Designing a minibinder for an AraC effector-binding domain

A tyrosine on a helix marks this site on an AraC effector-binding domain-containing protein from Bacillaceae, where a 64-residue minibinder meets helices, strands and loops. Every structure and binding outcome here is a prediction, with no measured affinity behind it.

Target sequence: MMVGKISTNKGDGIRMTYTIVKRPEYRAAGLRWEGAYVEVPQLKEMIHTLRNRAHELGKSGESNMQLGLSFHVRPDGFLHYSAYEVGRDQKVPDDMIEIIIPEMTYVTAKHHRGEDIGLTYHKIDLWLKESDYKPFTDASVEYFDVLPIKHETYPPDRDESDPHFDIFIPVEKK

Starting binder: MEEVEKKITLHEAIREASRSNKVTLSKKAARLLSEIFYELSGMEDPEVYREEFEEALKKVERLS

Modelled complex:
């Protein structure tokens, strides 16, 4: 099931573009963090550490998109992988982890500078509720957010105090 | 010493984290903490972030 772009402009004055895409299985490599929300400064340090080590994964140049893969599987925090997509032959350092992301369907959206991140995700949730799609979940797992799995890609010019980034929410048909 | 998983699928990662979860909160409280995180996530000073989040957590605990 491959669908084109789905774009809505709601009468509330907010312009959002949502696209349904299917992405084949891909390989990524990076670092794992799991912790409470109060411990997020440690996560930010790990994200910076991986970005400074991107060359170890064959990444050079200013166009590298860093992945943030978040899983809301605990009530007081979350699991996060900071990673770069790598080719099948890329060697992964011994102190990094290789992650295989299966073929999935996603709704895509953008978070823009100057906007509230929570509001961005709330709008995605509202859009999904009126669509033919729902967030992908594993029925054997308890989740603690209405968008329990969030994939983000961070451009190299992202300002962490006023960020912009792309969002991929794994989905499945209702 | 804990060993780092060298290769894992997305599905395995989700299930392993879920099985290791030892904290219990209502879903309403968990959602509120997530919302607080997103509100505060732009703070770059680690000490300011921790202080603000810990104050919000105290409010959540008092309401439970």
């Amino acid at each position: 099931m491959m669908v084109g772009k789905i774009s809505t402009n709601k009468g509330d004055g907010i312009r959002m573009t949502y696209t349904i895409v299917k992405r084949p299985e891909y390989r990524a490599a990076g670092l794992r963090w799991e912790g409470a929300y109060v411990e997020v400064p440690q996560l930010k340090e790990m994200i910076h550490t991986l970005r400074n080590r991107a060359h170890e994964l064959g990444k050079s140049g200013e166009s590298n998109m860093q992945l943030g893969l978040s899983f809301h599987v605990r009530p007081d925090g979350f699991l996060h992988y900071s990673a770069y997509e790598v080719g099948r032959d890329q060697k992964v350092p011994d102190d990094m982890i290789e992650i295989i992301i299966p073929e999935m369907t996603y709704v895509t959206a953008k978070h823009h500078r100057g906007e509230d991140i929570g509001l961005t995700y709330h709008k995605i949730d509202l859009w999904l509720k009126e669509s033919d799609y729902k967030p992908f979940t594993d029925a054997s797992v308890e989740y603690f957010d209405v968008l329990p799995i969030k994939h983000e890609t961070y451009p190299p010019d992202r300002d962490e105090s006023d960020p912009h980034f792309d969002i991929f929410i794994p989905v499945e048909k209702k | 010493m804990e060993e780092v998983e060298k290769k894992i699928t997305l599905h395995e990662a989700i299930r392993e984290a879920s099985r290791s979860n030892k904290v219990t909160l209502s879903k309403k409280a968990a959602r509120l903490l997530s919302e607080i995180f997103y509100e505060l996530s732009g703070m770059e000073d680690p000490e300011v972030y921790r202080e603000e989040f810990e104050e919000a957590l105290k409010k959540v605990e008092r309401l439970s």

Each trial makes substitutions in the running best, initially the starting binder, and is compared with it. Residues belong to the binder unless marked as the target's.

Q: What do Ile8Leu, Lys27Phe and Tyr49Phe do?

A: Computed binding goes down sharply, leaving no reliable pose. Phe49 lacks the hydroxyl with which Tyr49, on helix 3, can hydrogen-bond to the backbone of target Tyr37. That loss may matter, but the other substitutions could also contribute.

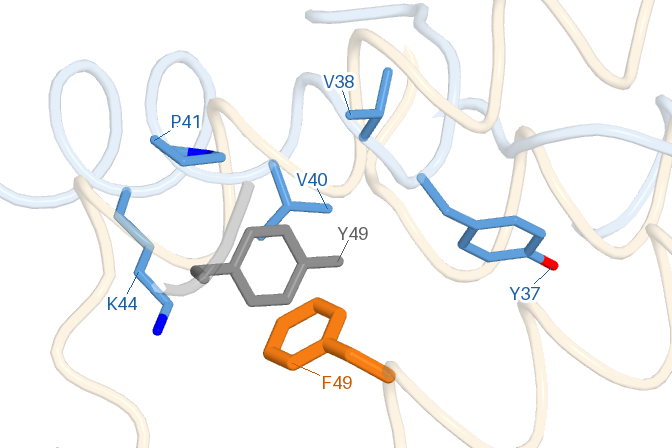
Tyr49Phe overlaid on the earlier pose, with the old side chain gray, the new orange, and target residues including Tyr37 and Pro41 blue. Here and below, any dashes link polar atoms that lie close in one sampled model; the text follows the consensus of the predictions, so the two can differ.

Q: How do Glu5His, Ala13Lys and Tyr38Gln fare?

A: Computed binding falls steeply, and the binder cannot be placed with confidence. On helix 2, Tyr38 originally lies against target His72, Ile117, Tyr121 and Lys150, a surface that the smaller, polar glutamine may cover poorly.

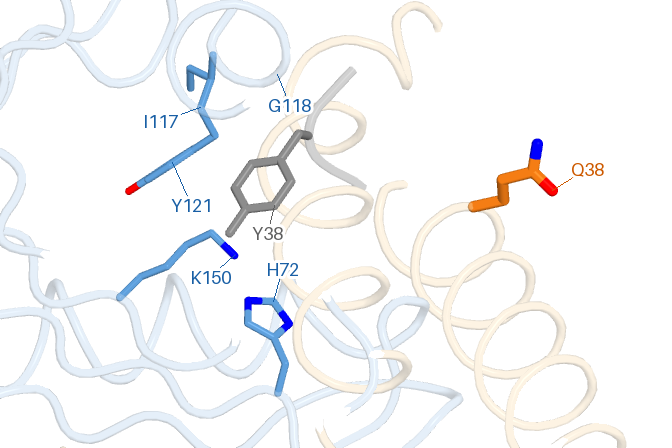
Tyr38Gln overlaid on the earlier pose near target Ile117 and Tyr121.

Q: What follows from Ser18Ala and Ser20Arg?

A: Computed binding goes far down. Both helix 1 serines only graze the target, and the variant has no dependable pose, so the contacts leave this unexplained.

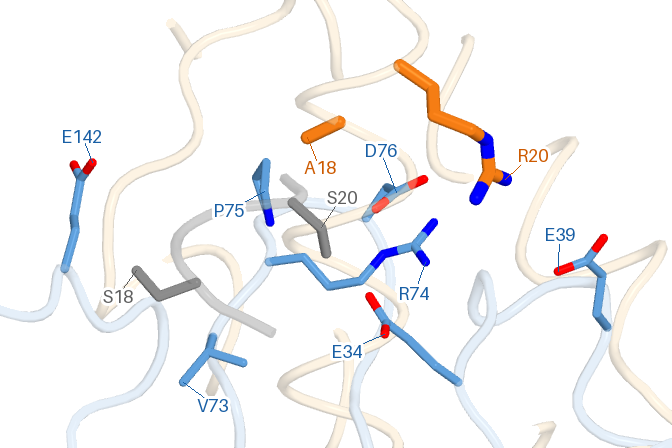
Ser18Ala and Ser20Arg on the earlier pose, with target Glu34 and Glu142.

Q: What about Phe37Tyr with Phe53Met?

A: Computed binding goes up greatly, and this becomes the running best. Binder Tyr37 keeps the packing against target Tyr37 and Val40 but loses target Phe78, while flexible Met53 retains target Tyr37 and Val38. Elsewhere, Leu33 gains contact with target Asp76, and Met43 and Glu44 lose hydrogen bonds. These contacts do not readily explain the gain, and neither substitution can take sole credit.

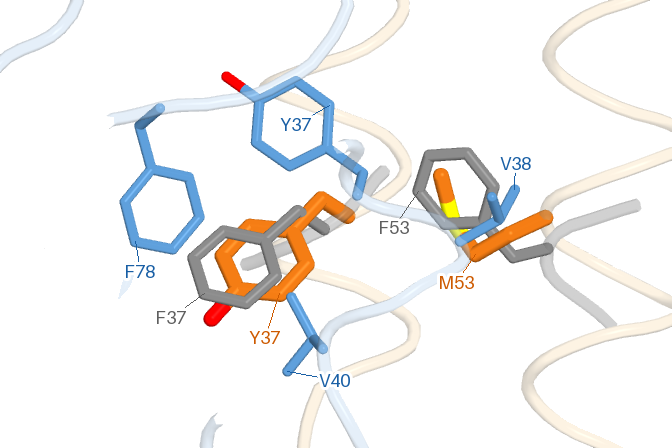
Phe37Tyr and Phe53Met beside target Tyr37, Val38, Val40 and Phe78.

Q: What happens with Ala13Gln, Met43Phe and Tyr49Glu?

A: Computed binding drops heavily. Gln13 gains a hydrogen bond to target Tyr81, and Phe43 makes little contact. Glu49 forms a salt bridge with target Lys44 but gives up the tyrosine's hydrogen bond and packing along the target helix, probably a poor exchange.

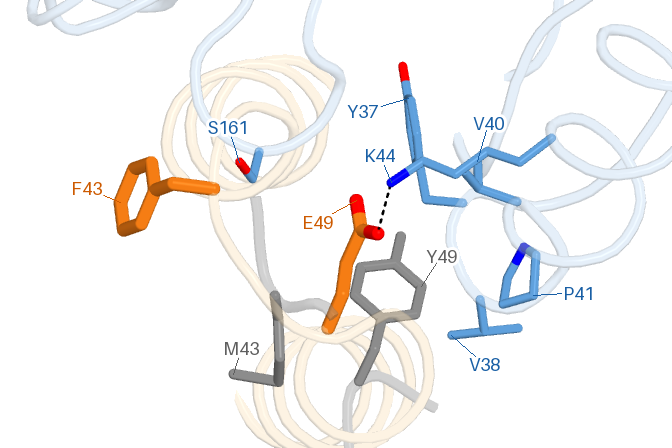
Tyr49Glu and Met43Phe with target Tyr37, Lys44 and Ser161.

Q: How do Ala13Tyr and Lys27Tyr compare?

A: Computed binding is much lower, with no trustworthy pose. Ala13 sits close to target Leu79 and Tyr81, and Lys27 rests on target Glu142 and Phe144. A rigid ring may fit poorly in either place.

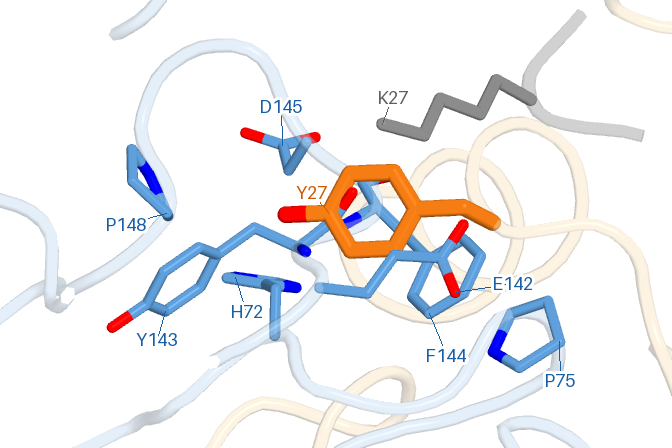
Lys27Tyr overlaid on the earlier pose near target Glu142 and Phe144.

Q: What comes of Leu10Tyr, Ala13Leu and Met53Phe?

A: Computed binding holds about level, so the running best stays. Tyr10 hydrogen-bonds to target His151, Leu13 packs more widely than alanine, and Phe53 keeps methionine's partners. Losses may offset the gains: Ser34 drops its hydrogen bond to target Asp145, and Tyr49 sheds some packing.

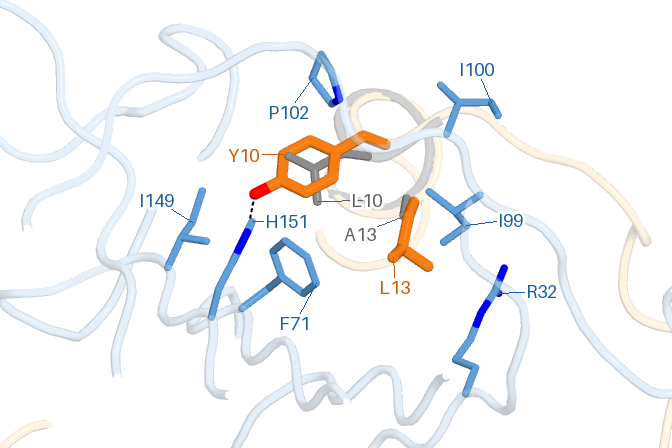
Leu10Tyr and Ala13Leu among target Phe71, Ile99 and His151.

Q: What do Ser41Asp and Glu44Tyr change?

A: Computed binding goes down. Asp41 trades a backbone hydrogen bond to target Lys44 for a salt bridge, while Tyr44, in a loop, loses contact with target Ser161. Charged groups are costly to take out of water, so the bridge may not repay those losses.

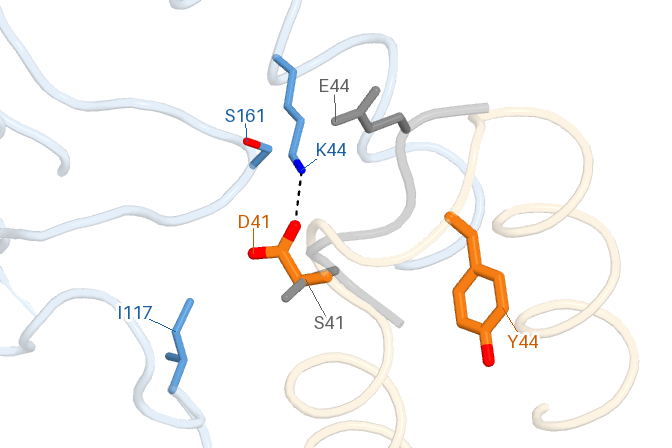
Ser41Asp and Glu44Tyr with target Lys44 and Ser161.

Q: Where do Ile14Met and Ala17Tyr lead?

A: Computed binding falls a long way, and the pose becomes uncertain. Ile14 normally packs against target Phe71 and Val141, while Ala17 skims the surface nearby. Longer side chains may crowd this face of helix 1.

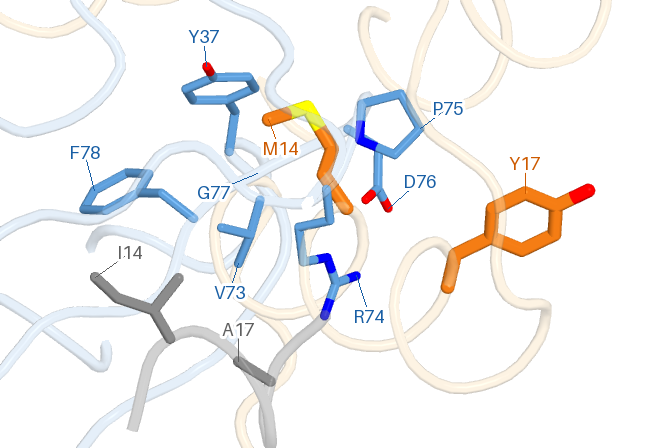
Ile14Met and Ala17Tyr on the earlier pose, with target Val73, Arg74 and Pro75.

Q: What is the effect of Lys27Glu, Leu33Val and Tyr38Phe?

A: Computed binding goes down sharply, without a credible pose. Glu27 could repel target Glu142, Val33 has less reach toward target Tyr37 and Asp76, and Phe38 lacks a hydroxyl. Any of these could contribute.

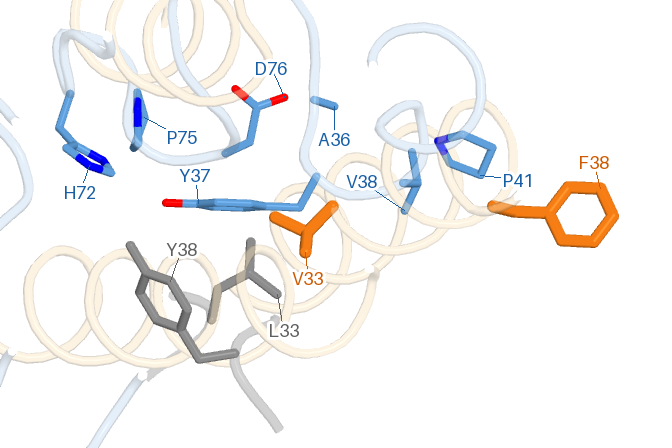
Tyr38Phe and Leu33Val on the earlier pose, with target Tyr37, His72 and Asp76.

Q: How does the binder respond to Ala30Ser and Tyr38Arg?

A: Its computed binding goes down. Ser30 adds hydrogen bonds to the backbone of target Pro75 and Phe144. Arg38 pairs with target Asp145 but approaches positive target Lys150 and loses the ring's packing against target Ile117 and Tyr121, which may outweigh the new bonds.

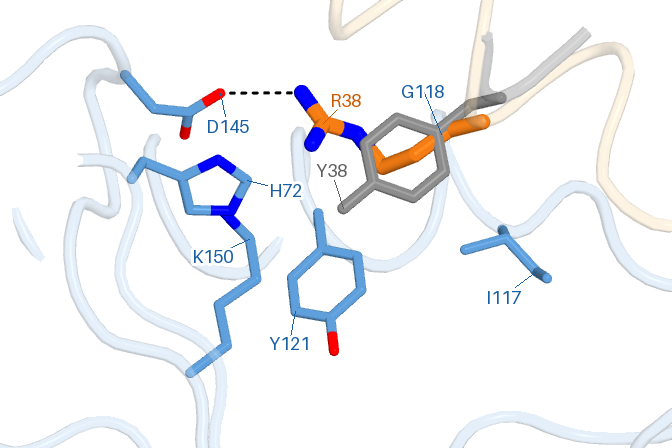
Tyr38Arg among target Ile117, Tyr121, Asp145 and Lys150.

Q: What about Leu10Trp with Tyr49Phe?

A: Computed binding declines. Trp10 reaches well beyond leucine's partners, to target Met104, Phe136 and Ile149 among others. Phe49 preserves the packing but loses the hydrogen bond to the backbone of target Tyr37. Either that loss or the bulk of tryptophan could be responsible.

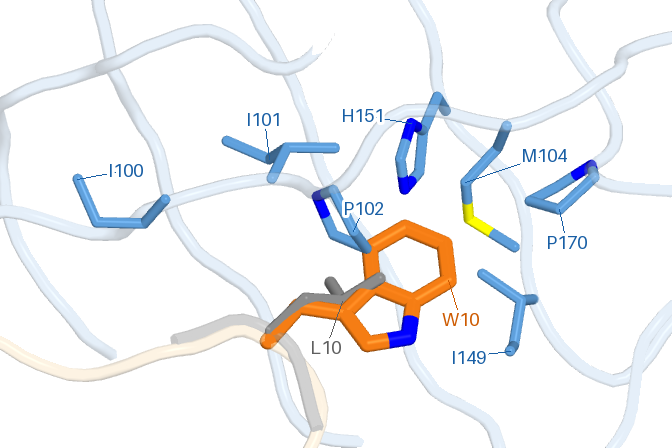
Leu10Trp near target Met104, Ile149 and His151.

Q: What do Leu10Trp, Ala17Met and Tyr38His do together?

A: They send computed binding far down. Trp10 and Met17 both extend their packing, and His38 still touches target Ile117 and Tyr121. However, Tyr49 stops packing against target Tyr37 and Val38, suggesting that a changed fit in one region disturbs another.

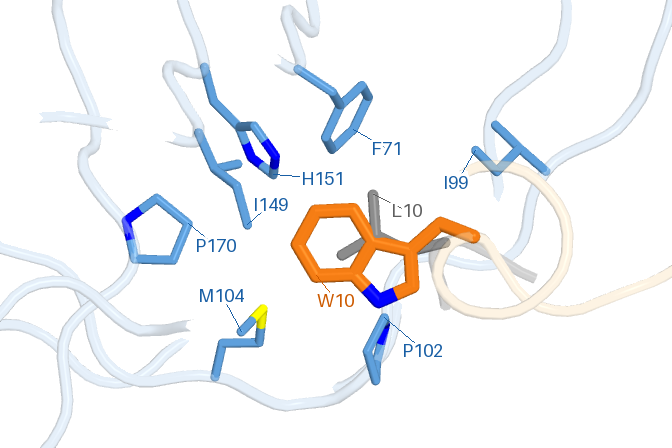
Leu10Trp with target Phe71, Pro102 and Met104.

Q: How do Glu5Lys, Leu25Ala and Ser41Tyr fare?

A: Computed binding plunges, and no clear pose emerges. Glu5 has no lasting contact to lose. Alanine may uncover target Pro75 and Asp76, where the loop residue Leu25 rests, and Tyr41 may be too bulky.

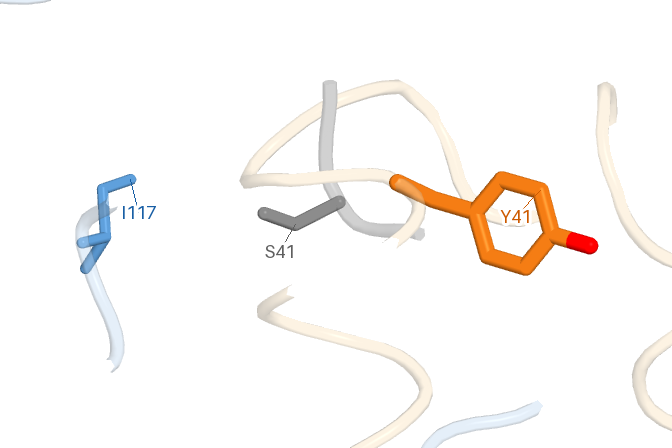
Ser41Tyr overlaid on the earlier pose beside target Ile117.

Q: What follows from Met1Lys, Ile14Ala and Tyr49His?

A: Computed binding is essentially unchanged, and the running best stays. Position 1 still has no steady partner, and Ala14 keeps target Phe71 but loses target Val141. His49 packs less than tyrosine yet retains the bond to the backbone of target Tyr37, hinting that a hydrogen-bond donor matters here.

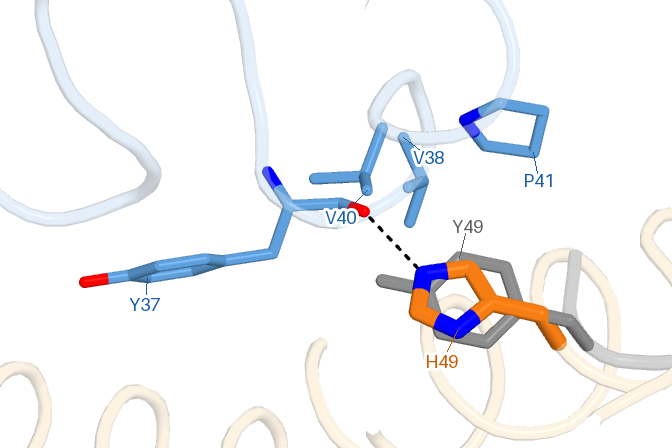
Tyr49His beside target Tyr37 and Pro41.

Q: What happens with Thr9Val and Leu25Phe?

A: Computed binding goes down steeply, leaving the placement unresolved. Thr9 only brushes target Ile100. Since variants with smaller and larger residues at position 25 both fare badly, leucine's shape may suit target Pro75 and Asp76.

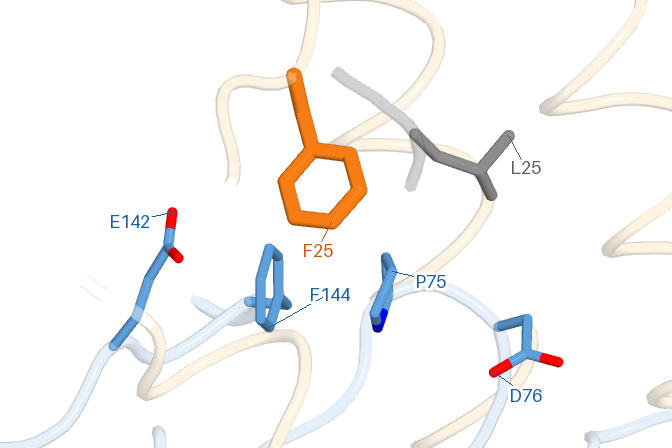
Leu25Phe on the earlier pose near target Pro75 and Asp76.

Q: What comes of Ile8Gln, Ser34Arg and Arg50Lys?

A: Computed binding goes up, and all three pass into the running best. Arg34 replaces serine's hydrogen bond to target Asp145 with a salt bridge and packs against target Tyr37, despite nearing positive target Lys150. Positions 8 and 50 make little contact before or after. The arginine is a plausible contributor, though it is not tested alone.

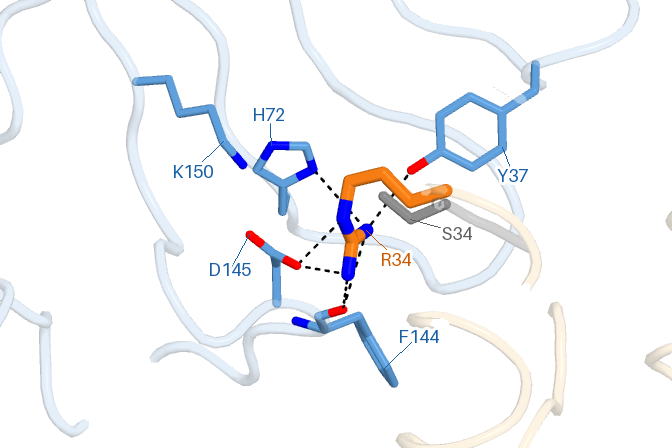
Ser34Arg with target Tyr37, Asp145 and Lys150.

Q: How do Glu5Pro, Ser20Arg and Glu54Arg compare?

A: Computed binding hardly moves, and none is kept. Unlike serine, Arg20 reaches the target, forming a salt bridge with its Glu34 but also approaching its Arg32. Pro5 grazes target Ile97, Arg54 loosens the contact with target Val38, and Lys7 loses its salt bridge to target Glu98.

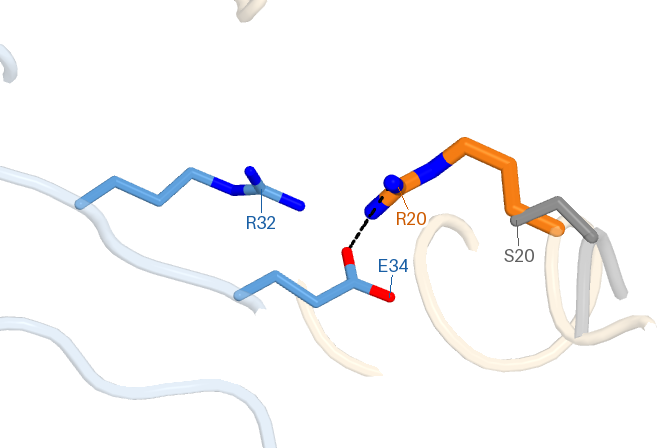
Ser20Arg near target Arg32 and Glu34.

Q: What do Glu5Pro and Glu54Arg do by themselves?

A: Computed binding goes down. Again Pro5 makes only glancing contact, packing against target Val38 fades, and Leu10 loses target Tyr81 and Ile99. Only Ser20Arg separates this variant from the previous one, so it appears to compensate in this setting, perhaps through its salt bridge.

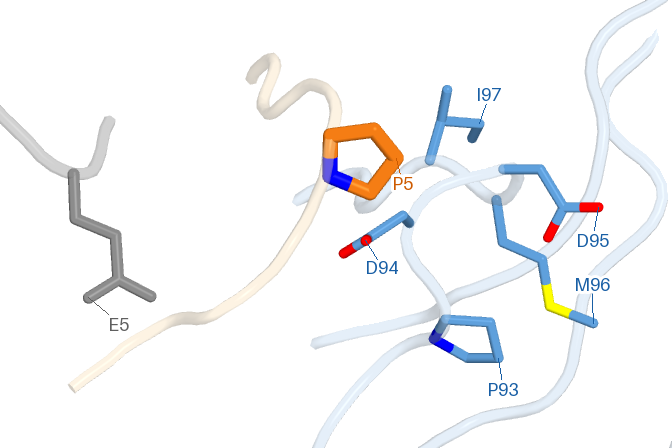
Glu5Pro near target Asp94 and Ile97, with the old binder overlaid on the new pose.

The overall best carries Ile8Gln, Ser34Arg, Phe37Tyr, Arg50Lys and Phe53Met. Its computed binding is far above that of the start, and its interface is confidently predicted.

Final binder: MEEVEKKQTLHEAIREASRSNKVTLSKKAARLLREIYYELSGMEDPEVYKEEMEEALKKVERLS

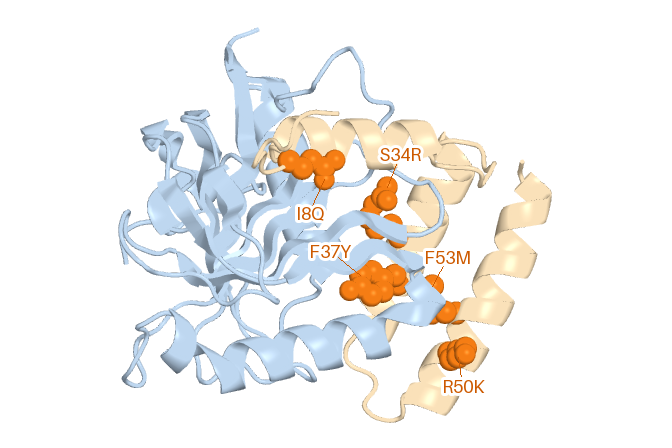
The final complex, with the target pale blue, the binder pale orange, and side chains that differ from the start as orange spheres.

Because substitutions come in groups, the preferences at single positions are inferences. Around target Tyr37, the predictions favor binder Tyr37 together with Met53, plus a ring at position 49 that can donate a hydrogen bond. They also favor Arg34 facing target Asp145, Tyr38 against target Ile117 and Tyr121, Leu25 over target Pro75, and nonpolar side chains such as Leu10 and Ile14 against target Phe71.

The predictions argue against replacing Tyr38, Leu25, Lys27 or Ser41, removing the donor at position 49, or placing tryptophan at position 10 or a bulky residue at position 17. Above all, they favor preserving the existing fit over trading it for extra packing or a new salt bridge.